The target is a DUF3293 domain-containing protein from a Saprospiraceae bacterium.

Target sequence: MDDSYRPIDERLLEAFRQTTYRIFDPPVEIRIGQPNAELDALLLRLSRQNWFFITAWNPGARPLSEADNRRRQRTLLDGLRREDWTVLSGESVADAGDWPPEPSYWVAGAGREAAIAWGRKFGQAAVVFGTLYRRPELLWLQ

Starting nanobody, numbered sequentially along the chain: QVQLVESGGGLVQAEGSLRLSCLVSGDIYGIYFMGWYRQAPGKQREFVARINSDGSTNYADSVRGRFTISKDNSKKTLYLQMGSLQPEDTAVYYCRLASFIAYWGQGTQVTVSS

The predicted pose of the binder on its target:
């Protein structure tokens, strides 16, 4: 089926849902809308309720050079580390397989408003947000 | 709207050559690379070749040295020059613009007879 006629926002939302959001250590794989016992266990061990998943890579899902992406990612990490939050390294991996994995951070201790503000600050079309015992959700920022 | 139209397929004898073309029309979003994939009957679609935004190229091991990918931006056309064709190259070949939102062509059949 040719999806070229669908609005770009709709296609982006679908692509973000067709993505695995991975924490490297401990290894946890997150999918939008799916219950996740390993993620709940991690939140309990950290005594945190809320989290979001963010990257500075390729804002708006538009490719930048690797050098630009690394610079943006450094700025993001430095900013996140100034907050009283847990920050774990990870990546997003699209189901399509030929979109490259994007280095990312899982951030616990931050509420929905912070997730939105940080995602917008780094020009991201969406961030993933969740709460202990709740299904991960996609926050659309555009 | 975006369309990818492949052409240049057909029947060719082993050791022969073909040149595939993919004409791109419409406005595209966020292209990471342009490339070719193929699917033989009963098999999964597999990567063949790509040309990256910086102009560099990558090839599947099975085609390296025999196939060459190129593009002509003025004609909005992606090419795959296929040489030294073997029966195992028989497949439907698909043009792809790799983006976070996917763009695929309809495919063109390549059949290599022994």
């Amino acid at each position: 089926m040719d999806d070229s006629y669908r609005p770009i926002d709709e296609r982006l939302l679908e692509a973000f849902r067709q993505t695995t959001y991975r924490i490297f250590d401990p290894p946890v794989e997150i999918r939008i809308g799916q219950p996740n016992a390993e993620l709940d266990a991690l939140l309990l061990r950290l005594s945190r309720q809320n989290w979001f998943f963010i990257t500075a890579w390729n804002p708006g899902a538009r490719p930048l050079s690797e050098a630009d992406n690394r610079r943006r990612q450094r700025t993001l990490l430095d900013g996140l580390r100034r907050e009283d939050w847990t920050v774990l390294s990870g990546e997003s991996v699209a189901d399509a397989g030929d979109w490259p994995p994007e280095p990312s951070y899982w951030v616990a201790g931050a509420g929905r408003e912070a997730a939105i503000a940080w995602g917008r600050k780094f020009g991201q079309a969406a961030v993933v947000f969740g709460t202990l015992y709740r299904r991960p959700e996609l926050l659309w920022l555009q | 709207q975006v369309q990818l139209v492949e052409s240049g397929g057909g029947l060719v004898q082993a050791e022969g050559s073909l040149r595939l073309s993919c004409l791109v029309s419409g406005d595209i979003y966020g292209i990471y690379f342009m490339g070719w994939y193929r699917q033989a009957p009963g098999k999964q679609r597999e990567f063949v070749a790509r040309i990256n935004s910086d102009g560099s190229t990558n090839y599947a091991d099975s085609v390296r040295g025999r196939f060459t990918i190129s593009k002509d931006n003025s004609k909005k056309t992606l090419y795959l020059q296929m040489g030294s064709l073997q029966p195992e190259d028989t497949a439907v070949y698909y043009c792809r613009l790799a983006s976070f939102i996917a763009y695929w062509g309809q495919g063109t059949q390549v059949t290599v007879s022994s």

Every structure and outcome here is a computed prediction, and none reflects a measured affinity.

Problem: Would the variant combining S53F in CDR2 with S99G and A102S in CDR3 be a stronger or a weaker candidate for binding the target?

Solution: Stronger, by prediction, and it becomes the running best. Ser53 has no lasting target contact, whereas Phe53 lays its ring against the target's loop residues Pro63 and Leu64. Gly99 only grazes the target, and Ser102 keeps the backbone hydrogen bond to target Arg11. Binder Gly30 gains a backbone-to-backbone hydrogen bond with target Ala61, while binder Tyr29 loses its bond to target Gly60 and binder Phe100 leaves Ala61. The new hydrophobic contact plausibly helps, but no mutation is tested alone.

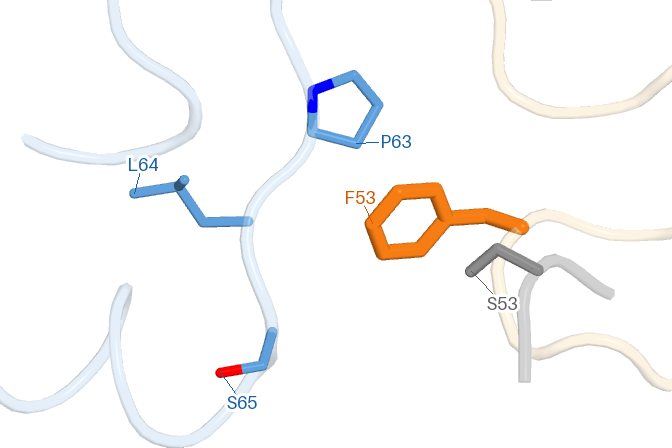
S53F is shown near target Pro63, Leu64 and Ser65, with the old side chain gray, the new one orange and target residues blue. Only one of the repeated predictions is pictured each time, with dashes for its possible hydrogen bonds; the description keeps to bonds found in a majority of the models.

Problem: In terms of binding, is G99R in CDR3 an improvement or a regression over the running best?

Solution: A large predicted regression. Gly99 lightly brushes target Ala96, Asp98 and Trp99, but with arginine there, no reliable complex emerges. The nearby negative charge might seem inviting, yet this position probably lacks room for a long side chain.

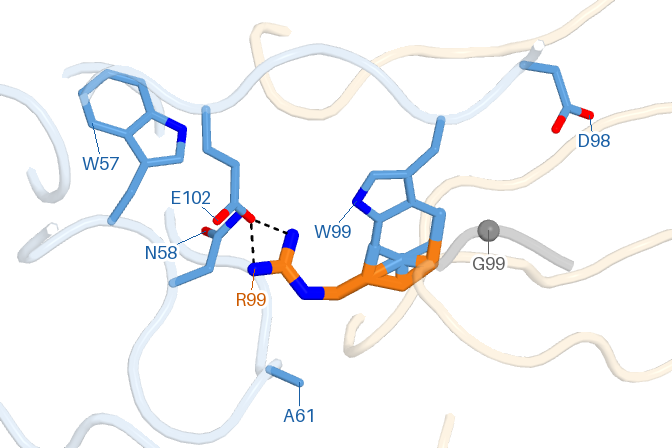
G99R is shown with target residues including Ala61, Asp98 and Trp99.

Problem: Does F100L in CDR3 weaken or strengthen the binder's association with the target?

Solution: It is predicted to strengthen it, and Leu100 is carried forward. Phe100 rests on the target's helical Leu12, Ala15 and Phe16, plus Ala94 and Trp99. Leucine keeps all but Ala94, and binder Ala98 now settles against target Asp98. A smaller hydrophobic side chain may fit this patch better and let the loop sit closer.

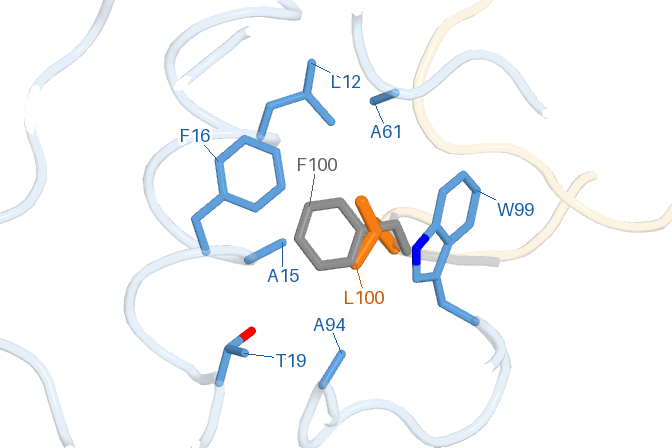
F100L is shown with target residues including Leu12, Ala15, Phe16 and Trp99.

Problem: Would A98R in CDR3 make a stronger or a weaker candidate?

Solution: Much weaker, the prediction suggests. Binder Ala98 lies against target Asp98, so arginine could in principle form a salt bridge, but the variant cannot be placed on the target with confidence. Crowding is a likely cause, especially as binder Arg96 already pairs with that aspartate.

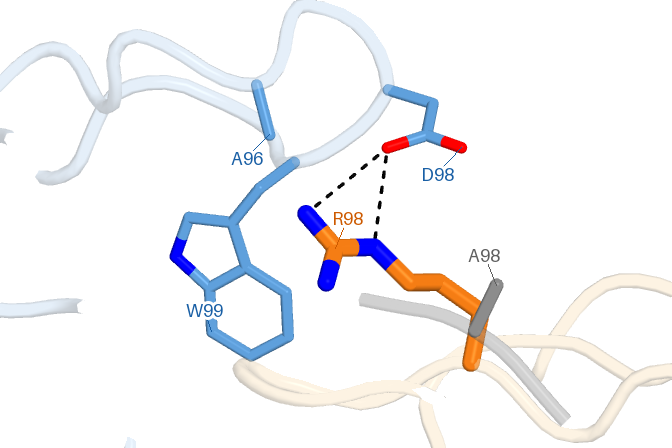
A98R is shown beside target Ala96, Asp98 and Trp99.

Problem: Are G30S and I31K in CDR1, together with R96K and Y103F in CDR3, an improvement or a regression for binding?

Solution: A large regression, as modelled. Lys96 preserves the salt bridge with target Asp98, but Ser30 loses glycine's backbone bond to target Ala61. Ser30 and Lys31 merely graze target Pro63, where Ile31 also brushes Ala61 and Trp99. Phe103 gives up tyrosine's packing on target Ser4 and only skims Arg11, and binder Tyr29 leaves target Arg62. Both loops seem to loosen, and the blame cannot be divided.

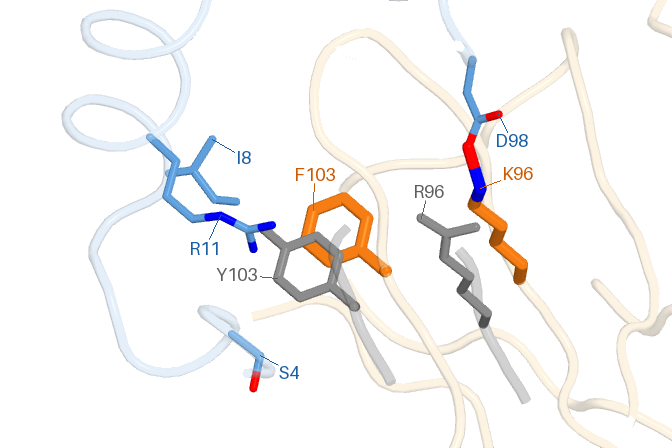
Y103F and R96K are shown with target Ser4, Ile8, Arg11 and Asp98.

Problem: Does Y32A in CDR1 weaken or strengthen the association?

Solution: It weakens it sharply in the prediction, leaving no dependable binding arrangement. The ring of Tyr32 lies against target Pro63, Trp99 and Pro100, ring-shaped partners well suited to an aromatic side chain. Alanine's methyl group presumably cannot fill that space.

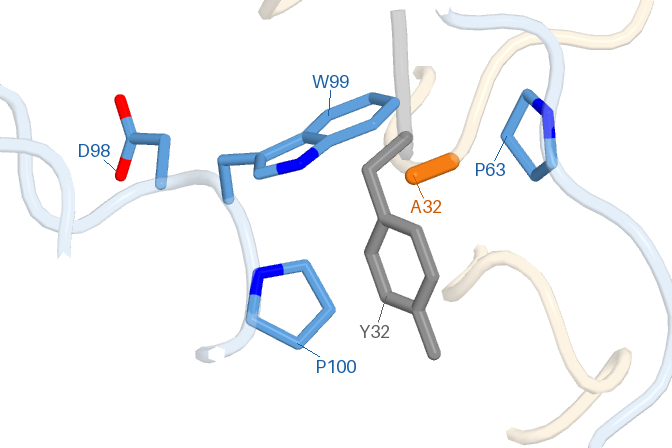
Y32A, overlaid on the earlier design's pose, is shown with target Pro63, Asp98, Trp99 and Pro100.

Problem: Would combining G30K in CDR1, F53L in CDR2 and Y103D in CDR3 give a stronger or a weaker candidate?

Solution: A far weaker one is expected, and its position on the target is uncertain. The mutations alter Gly30, which bonds to target Ala61; Phe53, which covers target Pro63 and Leu64; and Tyr103, which rests on target Ser4 and Arg11. Lysine may crowd the first site, while the others lose aromatic surface. Any of these could be responsible.

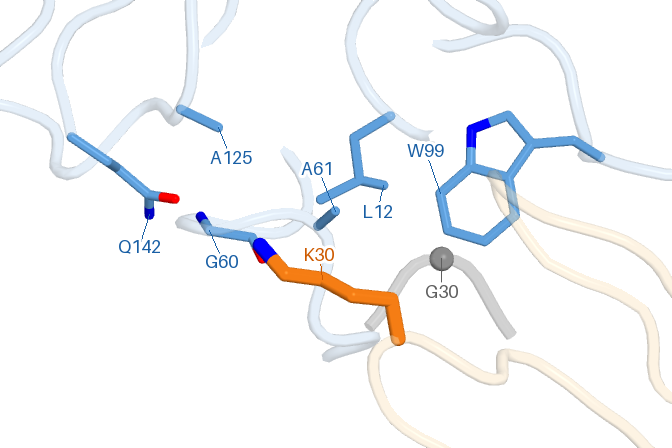
G30K is shown with target residues including Leu12, Gly60, Ala61 and Trp99.

Problem: For binding, is the variant with G30S and F33Y in CDR1 and G99F in CDR3 an improvement or a regression?

Solution: A severe predicted regression, with no trustworthy model of the complex. Phe33, which packs against target Asp98, gains a hydroxyl, and both glycines gain side chains where they approach the target. Phe99 may be too bulky, as Arg99 seems to be, but Ser30 also appears in an earlier poor variant, so the cause stays open.

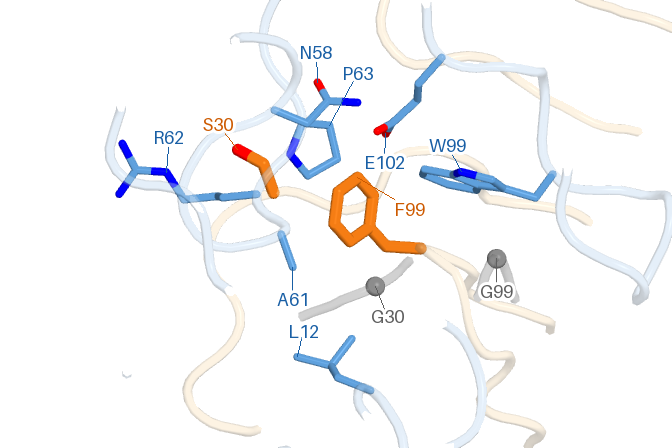
G99F and G30S are shown with target residues including Ala61, Arg62, Pro63 and Trp99.

Problem: Does G99I in CDR3, on its own, weaken or strengthen the association?

Solution: It is computed to weaken it greatly. Glycine's light contact with target Ala96, Asp98 and Trp99 gives way to an unresolved binding mode. Since uncharged isoleucine fares like arginine, while the starting serine is tolerated, size looks like the shared problem.

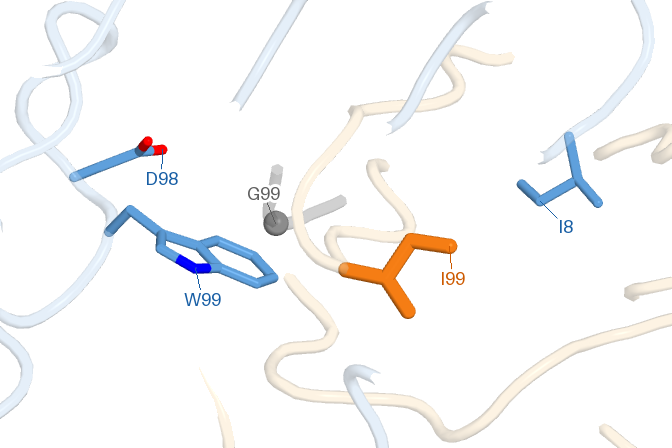
G99I is shown near target Ile8, Asp98 and Trp99.

Problem: Would G30D in CDR1 be a stronger or a weaker candidate for binding?

Solution: Far weaker, according to the prediction, which finds no convincing placement. This trial isolates Gly30, whose backbone bonds to that of target Ala61. Such a close approach may need glycine's small size or flexibility, which would also fit the poor results of variants carrying serine or lysine here.

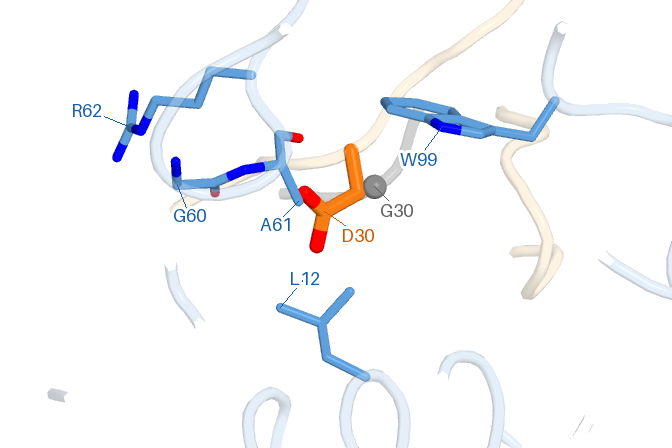
G30D, overlaid on the earlier design's pose, is shown with target residues including Gly60, Ala61 and Arg62.

Problem: Is A98P in CDR3 an improvement or a regression over the running best?

Solution: A large regression in predicted binding. Alanine sits against target Asp98, whereas the proline variant has no credible docked structure. Proline is compact, but it restricts the backbone and removes an amide hydrogen. Taken with A98R, this suggests the position needs both a small side chain and an undistorted backbone.

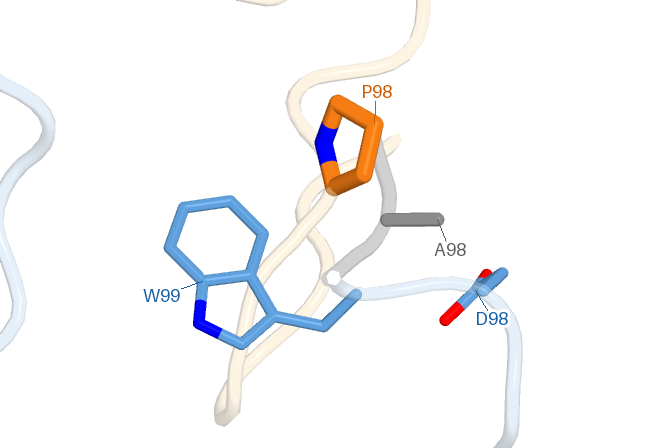
A98P is shown beside target Asp98 and Trp99.

Problem: Does S102K in CDR3 weaken or strengthen the association?

Solution: It weakens it, as modelled. Lys102 keeps serine's backbone hydrogen bond to target Arg11 and adds a salt bridge with target Asp98, while binder Val2 gains a backbone-to-backbone bond with target Ser4. These gains do not explain the result. Possibly a positive charge is costly so near the target's Arg11.

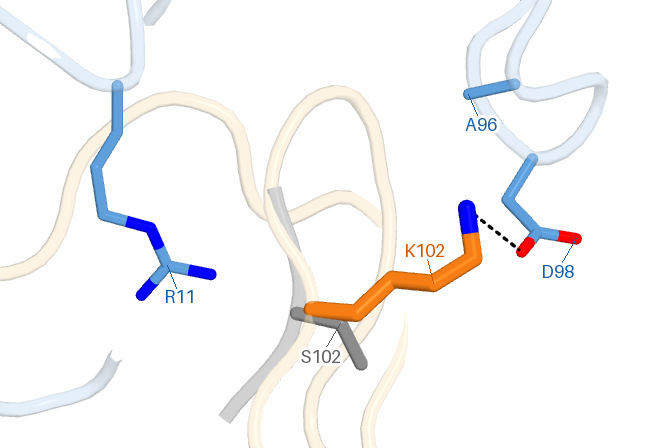
S102K is shown with target Arg11, Ala96 and Asp98.

Problem: Would Y29A in CDR1 make a stronger or a weaker candidate?

Solution: A stronger one, by prediction, and it becomes the running best. Tyr29 packs against target Ile8, Leu12 and Arg62, while alanine retains only Arg62. The binder's framework Gln1 gains contact with target Tyr5. The contacts alone do not account for the improvement, though removing a bulky ring may let the binder seat more comfortably.

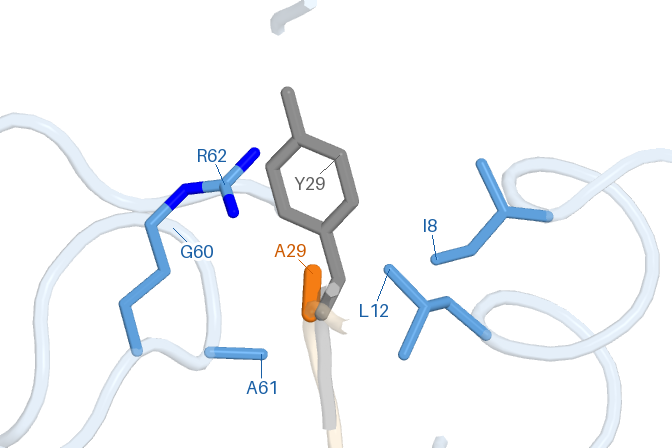
Y29A is shown with target residues including Ile8, Leu12 and Arg62.

Problem: Are I28T and I31V in CDR1, with N52R and S56V in CDR2, an improvement or a regression for binding?

Solution: A predicted improvement, and all four are carried forward. Binder positions 28, 52 and 56 make no lasting target contact before or after, and Val31 brushes target Ala61, Pro63 and Trp99 just as isoleucine does. Binder Ala29 gains contact with target Ile8, while binder Tyr103 loses its packing on target Arg11. The benefit may be indirect, through loop shape, and cannot be assigned to one mutation.

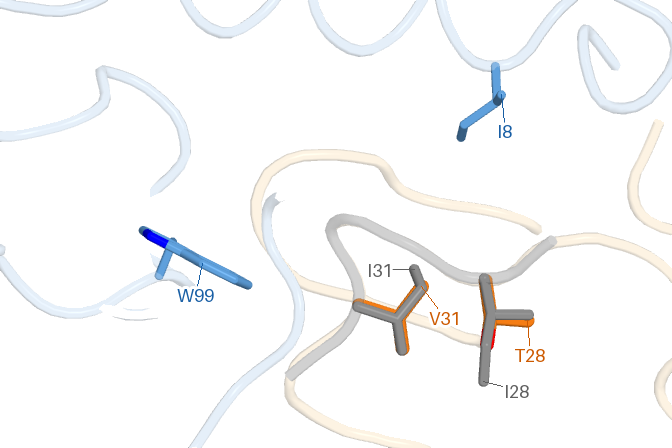
I31V and I28T are shown with target Ile8 and Trp99.

Problem: Does Y32V in CDR1 weaken or strengthen the association?

Solution: The prediction is that it weakens it. Valine still reaches target Trp99 but loses tyrosine's contacts with Pro63 and Pro100, and binder Ala98 comes away from target Asp98. The setback is milder than with alanine, though on a different running best, which fits a site that needs a broad side chain to span it.

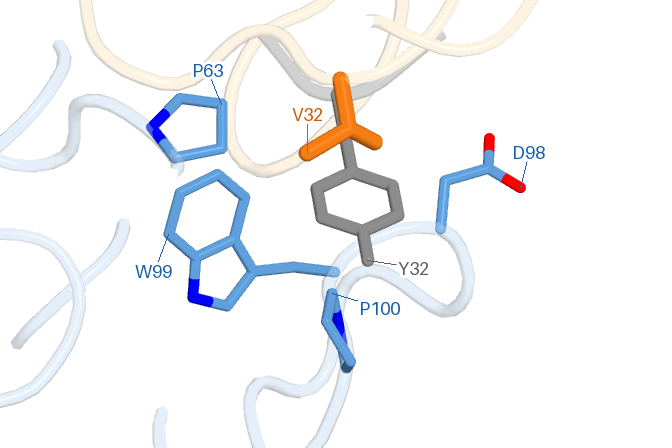
Y32V is shown with target Pro63, Asp98, Trp99 and Pro100.

Problem: Would G30R and Y32W in CDR1, with L100R and I101R in CDR3, give a stronger or a weaker candidate?

Solution: A much weaker one is predicted, with no reliable fit to the target. In the running best, Leu100 rests on target Ala15 and Trp99, and Ile101 on target Arg11 and Leu12. Arginines would bring charge onto this largely hydrophobic surface, beside the like-charged Arg11. Replacing Gly30 also threatens the bond to target Ala61. With so much changed, tryptophan's suitability in place of Tyr32 remains unknown.

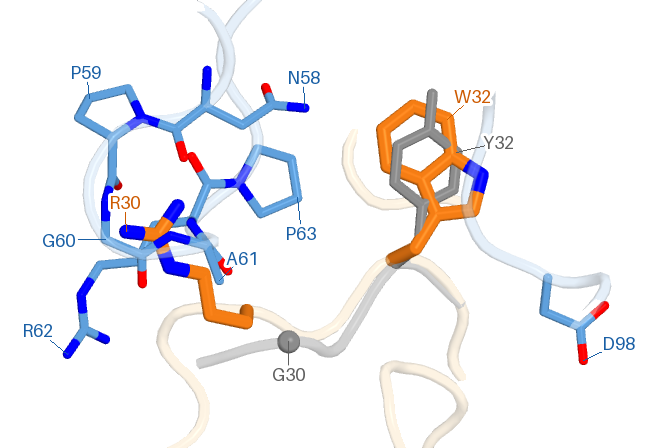
Y32W and G30R, overlaid on the earlier design's pose, are shown with target residues including Ala61, Arg62, Pro63 and Asp98.

Problem: In terms of binding, is V31P in CDR1 an improvement or a regression?

Solution: A large computed regression. Val31 lightly touches target Ala61, Pro63 and Trp99, while proline grazes only Pro63. Its neighbours suffer too: binder Gly30 loses its bond to target Ala61, and binder Ala29 leaves target Arg62, although binder Tyr103 regains target Arg11. Proline probably bends CDR1 out of the shape those contacts require.

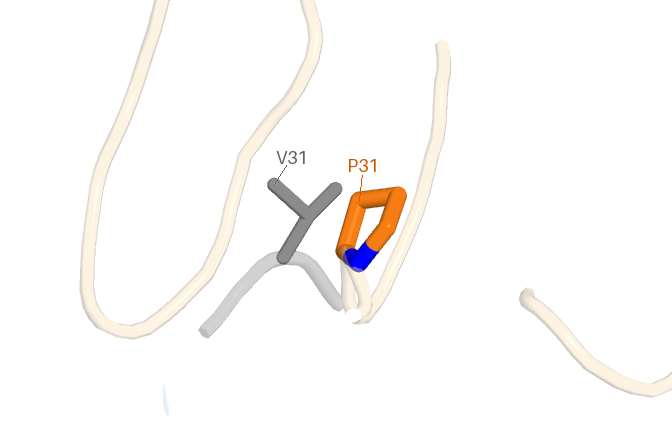
V31P is shown with no target residue near enough to be drawn.

Problem: Do Y32M and F33K in CDR1, with L100N in CDR3, weaken or strengthen the association?

Solution: They are expected to weaken it greatly, and no confident complex results. Methionine lacks the ring that Tyr32 sets against target Pro63, Trp99 and Pro100. Lysine trades Phe33's packing on target Asp98 for a charge, and asparagine puts a polar group where Leu100 meets target Ala15 and Trp99. Lost hydrophobic packing is a plausible cause, though the individual effects are inseparable.

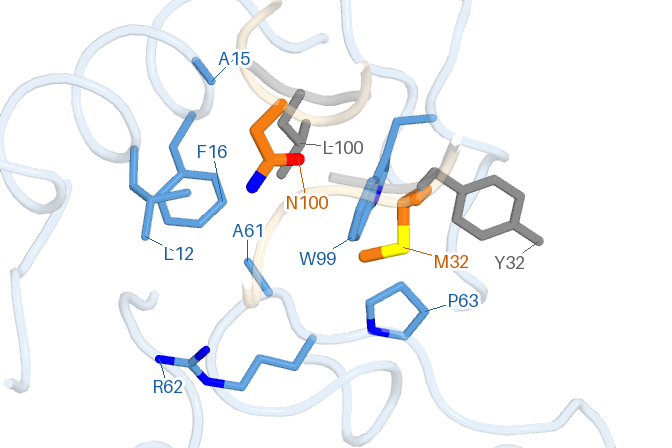
L100N and Y32M, overlaid on the earlier design's pose, are shown with target residues including Ala15, Pro63 and Trp99.

The best design overall carries I28T, Y29A, I31V, N52R, S53F, S56V, S99G, F100L and A102S. It is predicted to bind far better than the start, with a confidently modelled interface.

Its sequence: QVQLVESGGGLVQAEGSLRLSCLVSGDTAGVYFMGWYRQAPGKQREFVARIRFDGVTNYADSVRGRFTISKDNSKKTLYLQMGSLQPEDTAVYYCRLAGLISYWGQGTQVTVSS

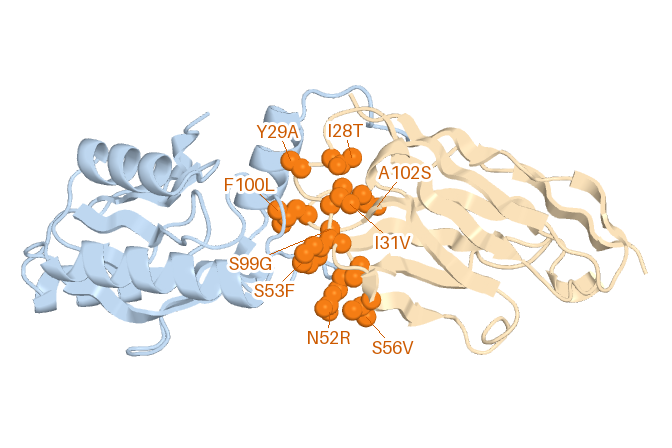
The whole final complex is shown with the target pale blue, the binder pale orange and side chains that differ from the start as orange spheres.

What does this target want from a binder? The predictions favor aromatic and hydrophobic packing on its loops and helical patch. Binder Tyr32 spans target Pro63, Trp99 and Pro100, and binder Phe53 covers target Pro63 and Leu64. Leucine is preferred to phenylalanine at binder position 100, against target Ala15 and Trp99, with binder Ile101 beside it on target Arg11 and Leu12.

Polar contacts complete the modelled interface. Target Asp98 pairs with binder Arg50 and Arg96 and is flanked by binder Phe33 and Ala98, while target Arg62 pairs with binder Asp27. The backbones of binder Val2, Gly30 and Ser102 bond to target Ser4, Ala61 and Arg11, respectively.

Where the binder's loops come close, the predictions favor small residues: alanine at 29 and 98, and glycine at 30 and 99. They disfavor bulk at 99, proline at 31 or 98, and shrinking Tyr32. They also disfavor adding positive charge at binder positions 98, 99 or 102, however near the target's Asp98 lies.